A nanobody against a fungal glutaredoxin domain

A glutamate sat in a loop just past the end of one of the target's strands, in the middle of an acidic stretch. That loop, the strand and a neighbouring helix formed the site on our target, a glutaredoxin domain-containing protein from saccharomyceta. The structures were modelled, and every effect on binding was a prediction drawn from them.

Target: MSAAKTKAQTLINENGVVVFSKSYCPYCTATKSTLKDAGAKFTVLELNEIVDDGPAIQNALVEISNQRTVPNVFIQGKHIGGNSDLQAKKAQLPALLKEAGAL

Starting nanobody: QVQLVESGGGVVQTGDSLMLSCTVSGHIDSNNAMGWFRQTPRKQREFVAAITSGGTFTIYGNSVKGRFTVSRDNAKNMVYLRMNSLKPEDTAVYFCAVGEGDYISSYSEKRYAYWGQGTQVTVSS

A model of the two together, with the target as the first chain:
Amino acid sequence: MSAAKTKAQTLINENGVVVFSKSYCPYCTATKSTLKDAGAKFTVLELNEIVDDGPAIQNALVEISNQRTVPNVFIQGKHIGGNSDLQAKKAQLPALLKEAGAL
Amino acid sequence: QVQLVESGGGVVQTGDSLMLSCTVSGHIDSNNAMGWFRQTPRKQREFVAAITSGGTFTIYGNSVKGRFTVSRDNAKNMVYLRMNSLKPEDTAVYFCAVGEGDYISSYSEKRYAYWGQGTQVTVSS
Repeated sequence: MSAAKTKAQTLINENGVVVFSKSYCPYCTATKSTLKDAGAKFTVLELNEIVDDGPAIQNALVEISNQRTVPNVFIQGKHIGGNSDLQAKKAQLPALLKEAGAL
Repeated sequence: QVQLVESGGGVVQTGDSLMLSCTVSGHIDSNNAMGWFRQTPRKQREFVAAITSGGTFTIYGNSVKGRFTVSRDNAKNMVYLRMNSLKPEDTAVYFCAVGEGDYISSYSEKRYAYWGQGTQVTVSS
């Protein structure tokens, strides 16, 4: 397993909510706003702002989740998907966050 | 209000190791990233390292990767920077910083809302 994949998987497993993001992406902003409005404690990795490790981590996320795009959202170690996937789960989000210990 | 105090700086020789500490006090949420930056006389402030709120994910500037290790002890509200194989180029004032939220970024100073006053590290050739 590559160092990037190990780092990404560790972050996913050890944090209740993780958003892999690019700071200029409107869908990433929308995802963060939705989580913030729900009262979530979440970790954001801004892939465009960690130059050397960012691309390697994004490539590793394809292996982990079958998704290259951002935002890439994980809750309690489970792949949620992108912004549209998160919005589709909005009604369940309070329960997901509580179960993840992320409130 | 949040206060950050760095300590552990000093004068060392090329090849030496040194550990910096940063004590975080005041009213701060538990969900925050922390980072280390450094300022040299000839250059703008440089990113050194960052660590997630949980302490399990770290990133480093290219000039220190493989030599420096950032860690944190959330029970003590402290963050550390262990610096190995020090070079004259590492001479700088080192600042710890705390983010508003748990955002990991290697070079965006704007992610960090609170800053310490710095501790001097001088590496003699």

Numbering ran sequentially along each chain, with no antibody scheme. At the start, the binder's CDR3 paired backbone to backbone with the target's Val44 and Glu46 and reached that glutamate, Glu49. CDR2 lay against the helix bearing the target's Leu11 and Glu14, while Asn31 in CDR1 hydrogen-bonded to the backbone of the target's Phe42. Each design was built on the best so far, the incumbent, and compared with it.

1. Following the changes Ser30 to Trp in CDR1 and Tyr107 to Arg in CDR3, predicted binding was greatly reduced. Ser30 had grazed the target's Lys41, whereas tryptophan found no steady partner, and neighbouring Asn31 lost its bond to Phe42. Arginine still lay against the target's Glu49 but formed no salt bridge, and it gave up the tyrosine's contacts with Asn48 and Val51.

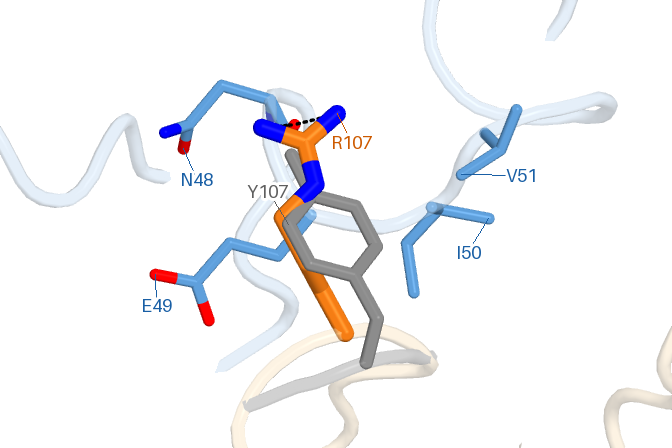
Tyr107 to Arg beside the target's Asn48, Glu49 and Val51, with the old side chain gray, the new one orange and the target's residues blue. The close-ups each come from a single predicted structure, whose polar contacts are dashed; only those that persist from model to model count as bonds in the text.

2. For this binder, Ser30 to Phe with Ser53 to Gly in CDR2 was predicted to hinder binding severely. Neither new residue held a contact, and Asn31 let go of both Lys41 and Phe42 on the target. A large ring at position 30 had now twice accompanied a disturbed Asn31, suggesting that bulk there unsettled CDR1.

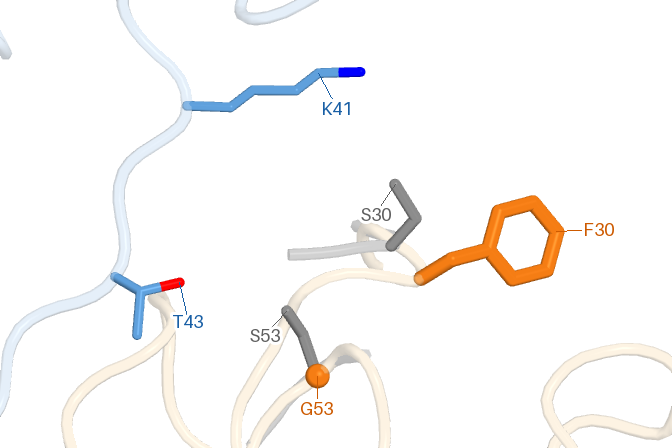
Ser30 to Phe and Ser53 to Gly, with the target's Lys41 and Thr43.

3. There was reason to expect that Thr58 to Ile in CDR2 and Ser105 to Asn in CDR3 made binding much weaker. Thr58 had only brushed the target's Lys7, and isoleucine made no lasting contact. Asparagine rested against the target's Glu49 without the hydrogen bond that serine had supplied. The binder's framework Lys65 also lost its salt bridge to Asp53.

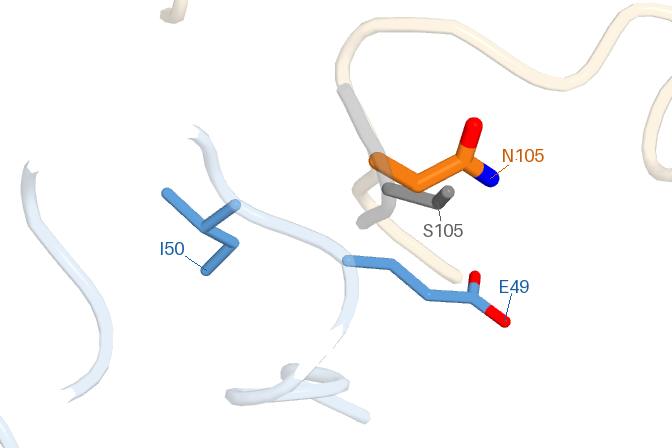
Ser105 to Asn, with the target's Glu49 and Ile50.

4. With Tyr103 to Leu and Arg111 to Lys, both in CDR3, the modelled association seemed to deteriorate. Leucine kept the target's Val44 and traded Lys32 for Glu46. Arginine had formed salt bridges with the target's Glu46 and Glu49, but lysine held neither. Charge alone was apparently insufficient, perhaps because lysine lacked the reach and broad bonding head of arginine.

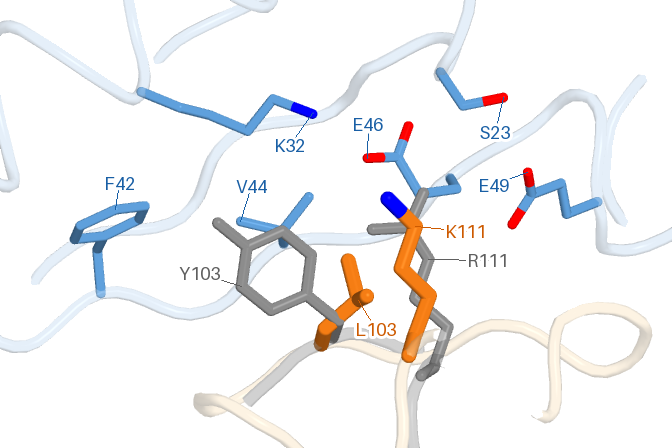
Tyr103 to Leu and Arg111 to Lys, with the target's Lys32, Val44, Glu46 and Glu49.

5. Against the target, Asp102 to Asn and Ser106 to Glu in CDR3 made for a better predicted binder. Asparagine preserved the aspartate's hydrogen bond to the target's Thr43 and its backbone pairing with Val44, while shedding a negative charge. Glutamate kept serine's backbone pairing with the target's Glu49, lay along Glu49, Ile50 and Val51, and bonded to the backbone of Val51. Its length may have mattered more than its charge. Both changes entered the incumbent.

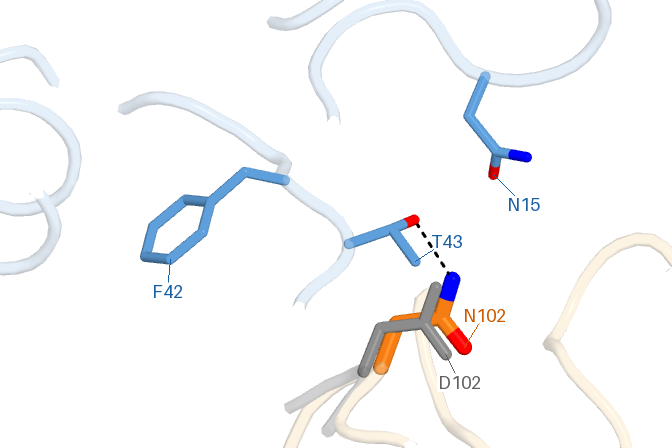
Asp102 to Asn, with the target's Asn15, Phe42 and Thr43.

6. In simulations of the complex, the variant with Tyr103 to Trp and Arg111 to Tyr was predicted to bind less favorably than the incumbent. The larger ring at 103 met the same target residues as before, Lys32 and Val44. Tyr111 hydrogen-bonded to the target's Glu49, but a neutral side chain could not replace two salt bridges, which plausibly explained the loss.

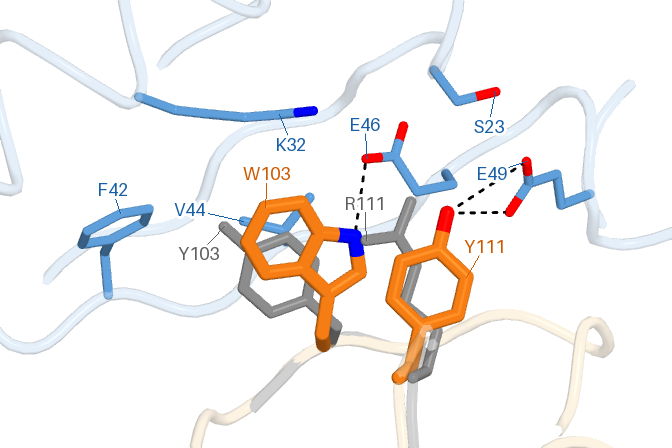
Tyr103 to Trp and Arg111 to Tyr, with the target's Lys32, Val44, Glu46 and Glu49.

7. Following Asn102 to His and Ile104 to Leu in CDR3, computed binding fell sharply. Histidine leaned on the target's Phe42 and Thr43 but lost the hydrogen bond to Thr43, and the binder's Asn31 lost its own bond to Phe42. Leucine still covered the target's Leu45, yet kept only one of isoleucine's two backbone links, dropping Glu46.

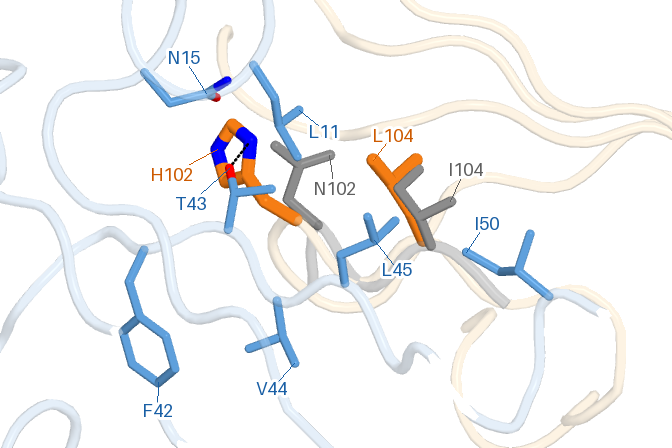
Asn102 to His and Ile104 to Leu, with the target's Phe42, Thr43, Val44 and Leu45.

8. Three CDR2 changes, Thr56 to Ile, Phe57 to Leu and Ile59 to Leu, were predicted to hinder binding badly. The variant could not be placed reliably on the target, so its contacts were unknown. Thr56 had hydrogen-bonded to the target's Glu14, Phe57 had nestled among Lys7, Leu11, Leu45 and Ile57, and Ile59 had touched Ile50. Losing a hydroxyl and an aromatic ring together may have loosened the hold on the helix.

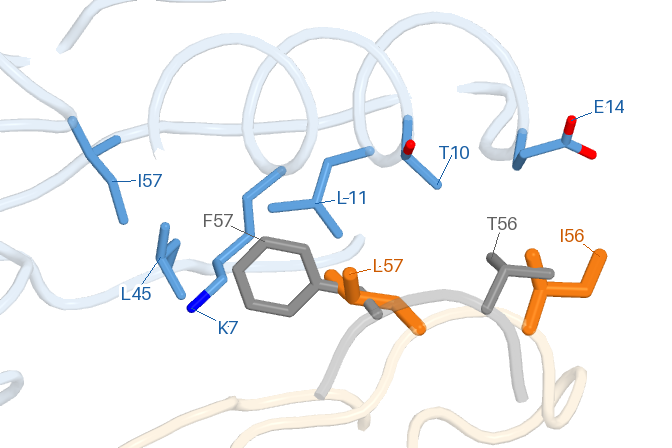
Thr56 to Ile and Phe57 to Leu, with the target's Lys7, Leu11, Glu14 and Leu45.

9. There were grounds to expect that Gly99 to Glu and Ser108 to Gly in CDR3 made binding stronger. Neither position had a steady target contact before or after, so any effect was probably indirect, through the loop's shape. Elsewhere, the binder's Ser30 gained a hydrogen bond to Lys41 and Ser105 settled against Glu46, while Arg111 gave up its Glu46 salt bridge. This design became the incumbent.

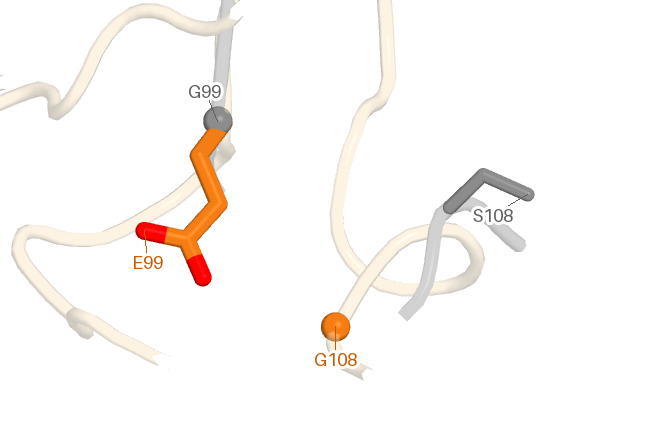
Gly99 to Glu and Ser108 to Gly, with the old binder laid onto the new pose and no target residue close enough to draw.

10. With Thr56 to Ser and Glu106 back to Ser, the modelled association seemed to deteriorate markedly. Ser56 merely skimmed the helix, losing threonine's bond and packing with the target's Glu14. Ser106 retained its backbone pairing with the target's Glu49 but no longer reached Ile50 or Val51. Both side chains had been shortened, and either could have been responsible.

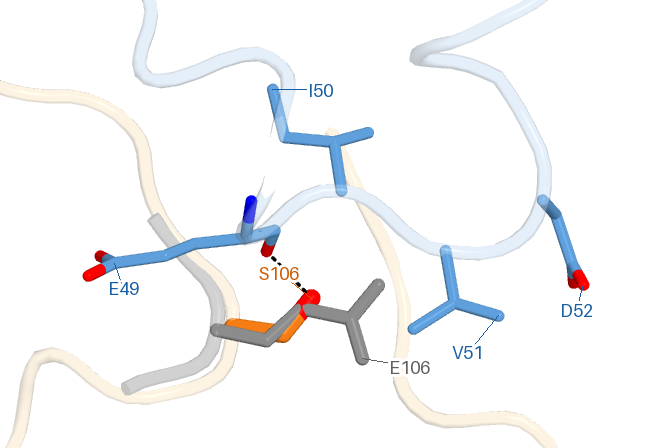
Glu106 to Ser, with the target's Glu49, Ile50 and Val51.

11. Gly54 to Lys in CDR2, together with Tyr103 to Ser and Ser105 to Gly, made for a better binder in the predictions. Lysine reached the backbone of the target's Glu14, where glycine had made no contact, and nearby Thr56 gained Thr10, Leu11 and a hydrogen bond to Asn15. The smaller CDR3 residues surrendered packing on the target's Lys32, Val44 and Glu46 and a hydrogen bond to Glu49. A firmer seat on the helix may have outweighed those losses. All three changes were carried forward.

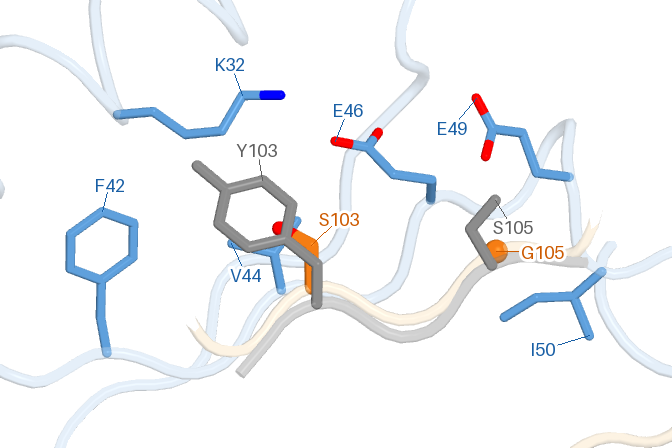
Tyr103 to Ser and Ser105 to Gly, with the target's Lys32, Val44, Glu46 and Glu49.

12. In simulations, the variant with Asn31 to Lys and Asn102 to Tyr was computed to bind far less favorably than the incumbent. Lysine abandoned the target's Lys41 and Phe42, possibly repelled by the former. Tyrosine lay against Phe42 and kept the backbone pairing with Val44 but, like histidine earlier, missed the bond to the target's Thr43. The binder's Thr56 also slipped from Leu11 and Asn15.

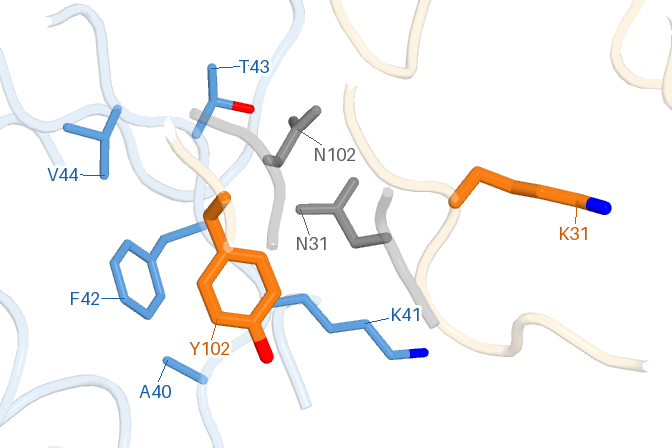
Asn31 to Lys and Asn102 to Tyr, with the target's Lys41, Phe42, Thr43 and Val44.

13. Following Ser103 to Ile and Ile104 to Leu, predicted binding was essentially unaltered, and the incumbent stayed. Isoleucine added packing on the target's Val44 and Glu46, while the binder's Gly108 lost a backbone bond to Glu49. This time Leu104 preserved both backbone links and the contact with the target's Leu45, which hinted that histidine had been the greater problem in design 7.

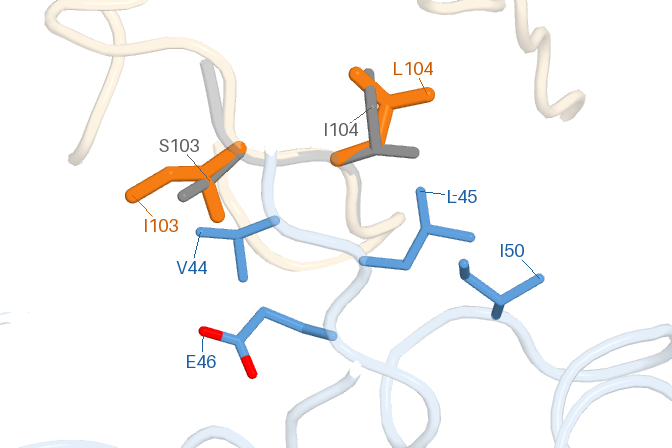
Ser103 to Ile and Ile104 to Leu, with the target's Val44, Leu45 and Glu46.

14. For this binder, Asn31 to Leu, Ile59 to Tyr and Asn102 to Gln were expected to hinder binding greatly. No trustworthy arrangement of the complex emerged. The changes removed the amide beside the target's Phe42, lengthened the one bonded to Thr43 and put a ring where isoleucine had met Ile50. Their separate effects could not be untangled.

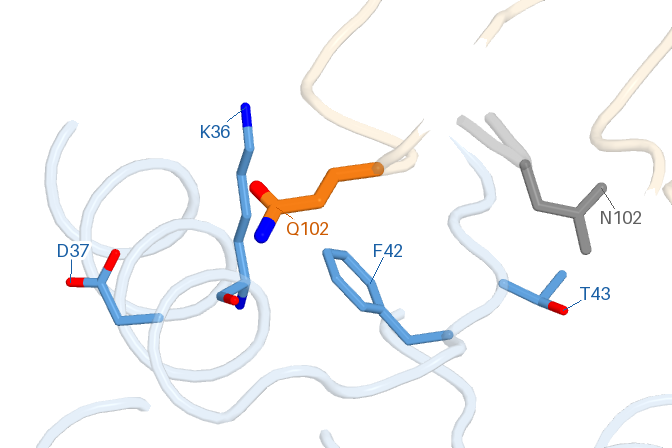
Asn102 to Gln near the target's Phe42 and Thr43, with the variant laid onto the earlier design's pose.

15. There was reason to expect that Thr56 to Tyr and Gly105 to Lys made binding far weaker. The model again gave no dependable placement. Threonine had fitted among the target's Thr10, Leu11, Glu14 and Asn15, and glycine had sat beside Glu49 and Ile50. Either larger side chain might have crowded its spot, however suitable lysine's charge looked.

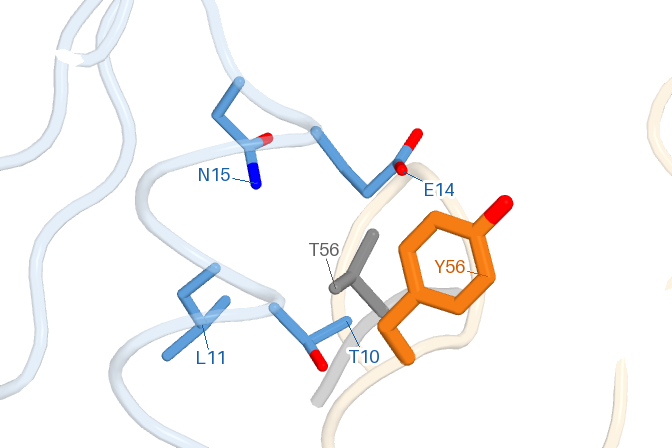
Thr56 to Tyr, with the target's Thr10, Leu11, Glu14 and Asn15.

16. With Ile59 to Leu, Ser103 to Asn and Gly105 back to Ser, the modelled association seemed to hold. Leucine took over the contact with the target's Ile50. Asn103 hydrogen-bonded to the target's Glu46 and Ser105 to Glu49, but the binder's Gly108 lost its backbone bond to Glu49. The added contacts brought no net gain, and the incumbent remained.

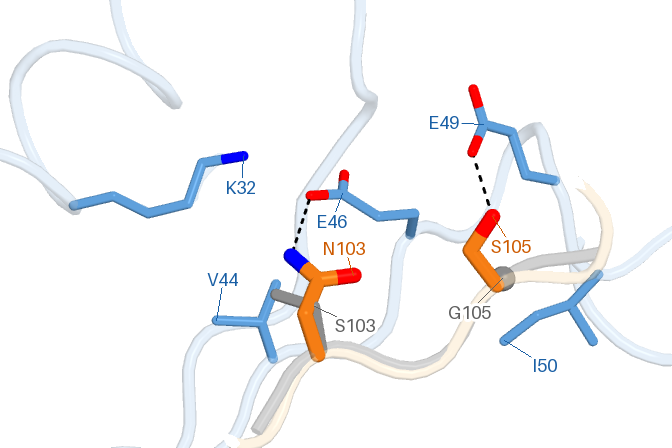
Ser103 to Asn and Gly105 to Ser, with the target's Val44, Glu46 and Glu49.

The best overall was design 11, predicted to bind far better than the start, with a confidently modelled interface. It carried Gly54 to Lys, Gly99 to Glu, Asp102 to Asn, Tyr103 to Ser, Ser105 to Gly, Ser106 to Glu and Ser108 to Gly.

Final nanobody: QVQLVESGGGVVQTGDSLMLSCTVSGHIDSNNAMGWFRQTPRKQREFVAAITSKGTFTIYGNSVKGRFTVSRDNAKNMVYLRMNSLKPEDTAVYFCAVEEGNSIGEYGEKRYAYWGQGTQVTVSS

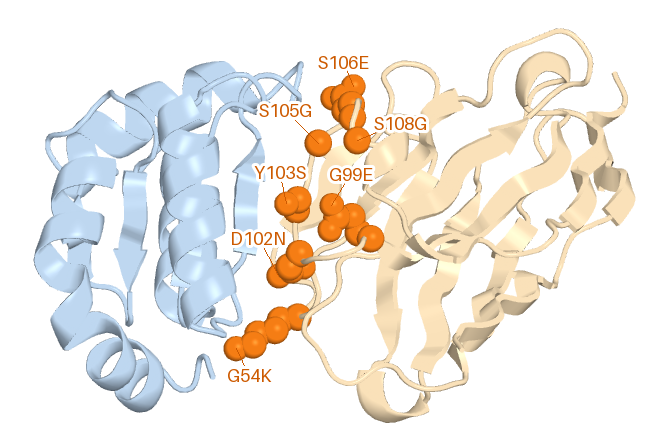
The whole final complex, with the target pale blue, the binder pale orange and side chains that differ from the start as orange spheres.

So what did this target want? Since changes always came in groups, the preferences were inferences. Along the target's strand, the predictions favored CDR3 backbone pairing with Val44 and Glu46, asparagine at binder position 102 to bond with Thr43, and isoleucine or leucine at 104 over Leu45. At the target's loop, they favored Glu106 stretching to Val51, Tyr107 and a flexible Gly108 beside Glu49, and Arg111 for the salt bridge.

On the helix side, they favored the binder's Lys54, a compact Thr56 and an aromatic Phe57, with an aliphatic residue at 59 against the target's Ile50. Asn31 held the other edge at the target's Phe42. Position 103 was comparatively forgiving, while 105 fared best as glycine or serine. The predictions argued against rings at 30 or 102, bulk at 56 or 105, and replacing Asn31 or Arg111.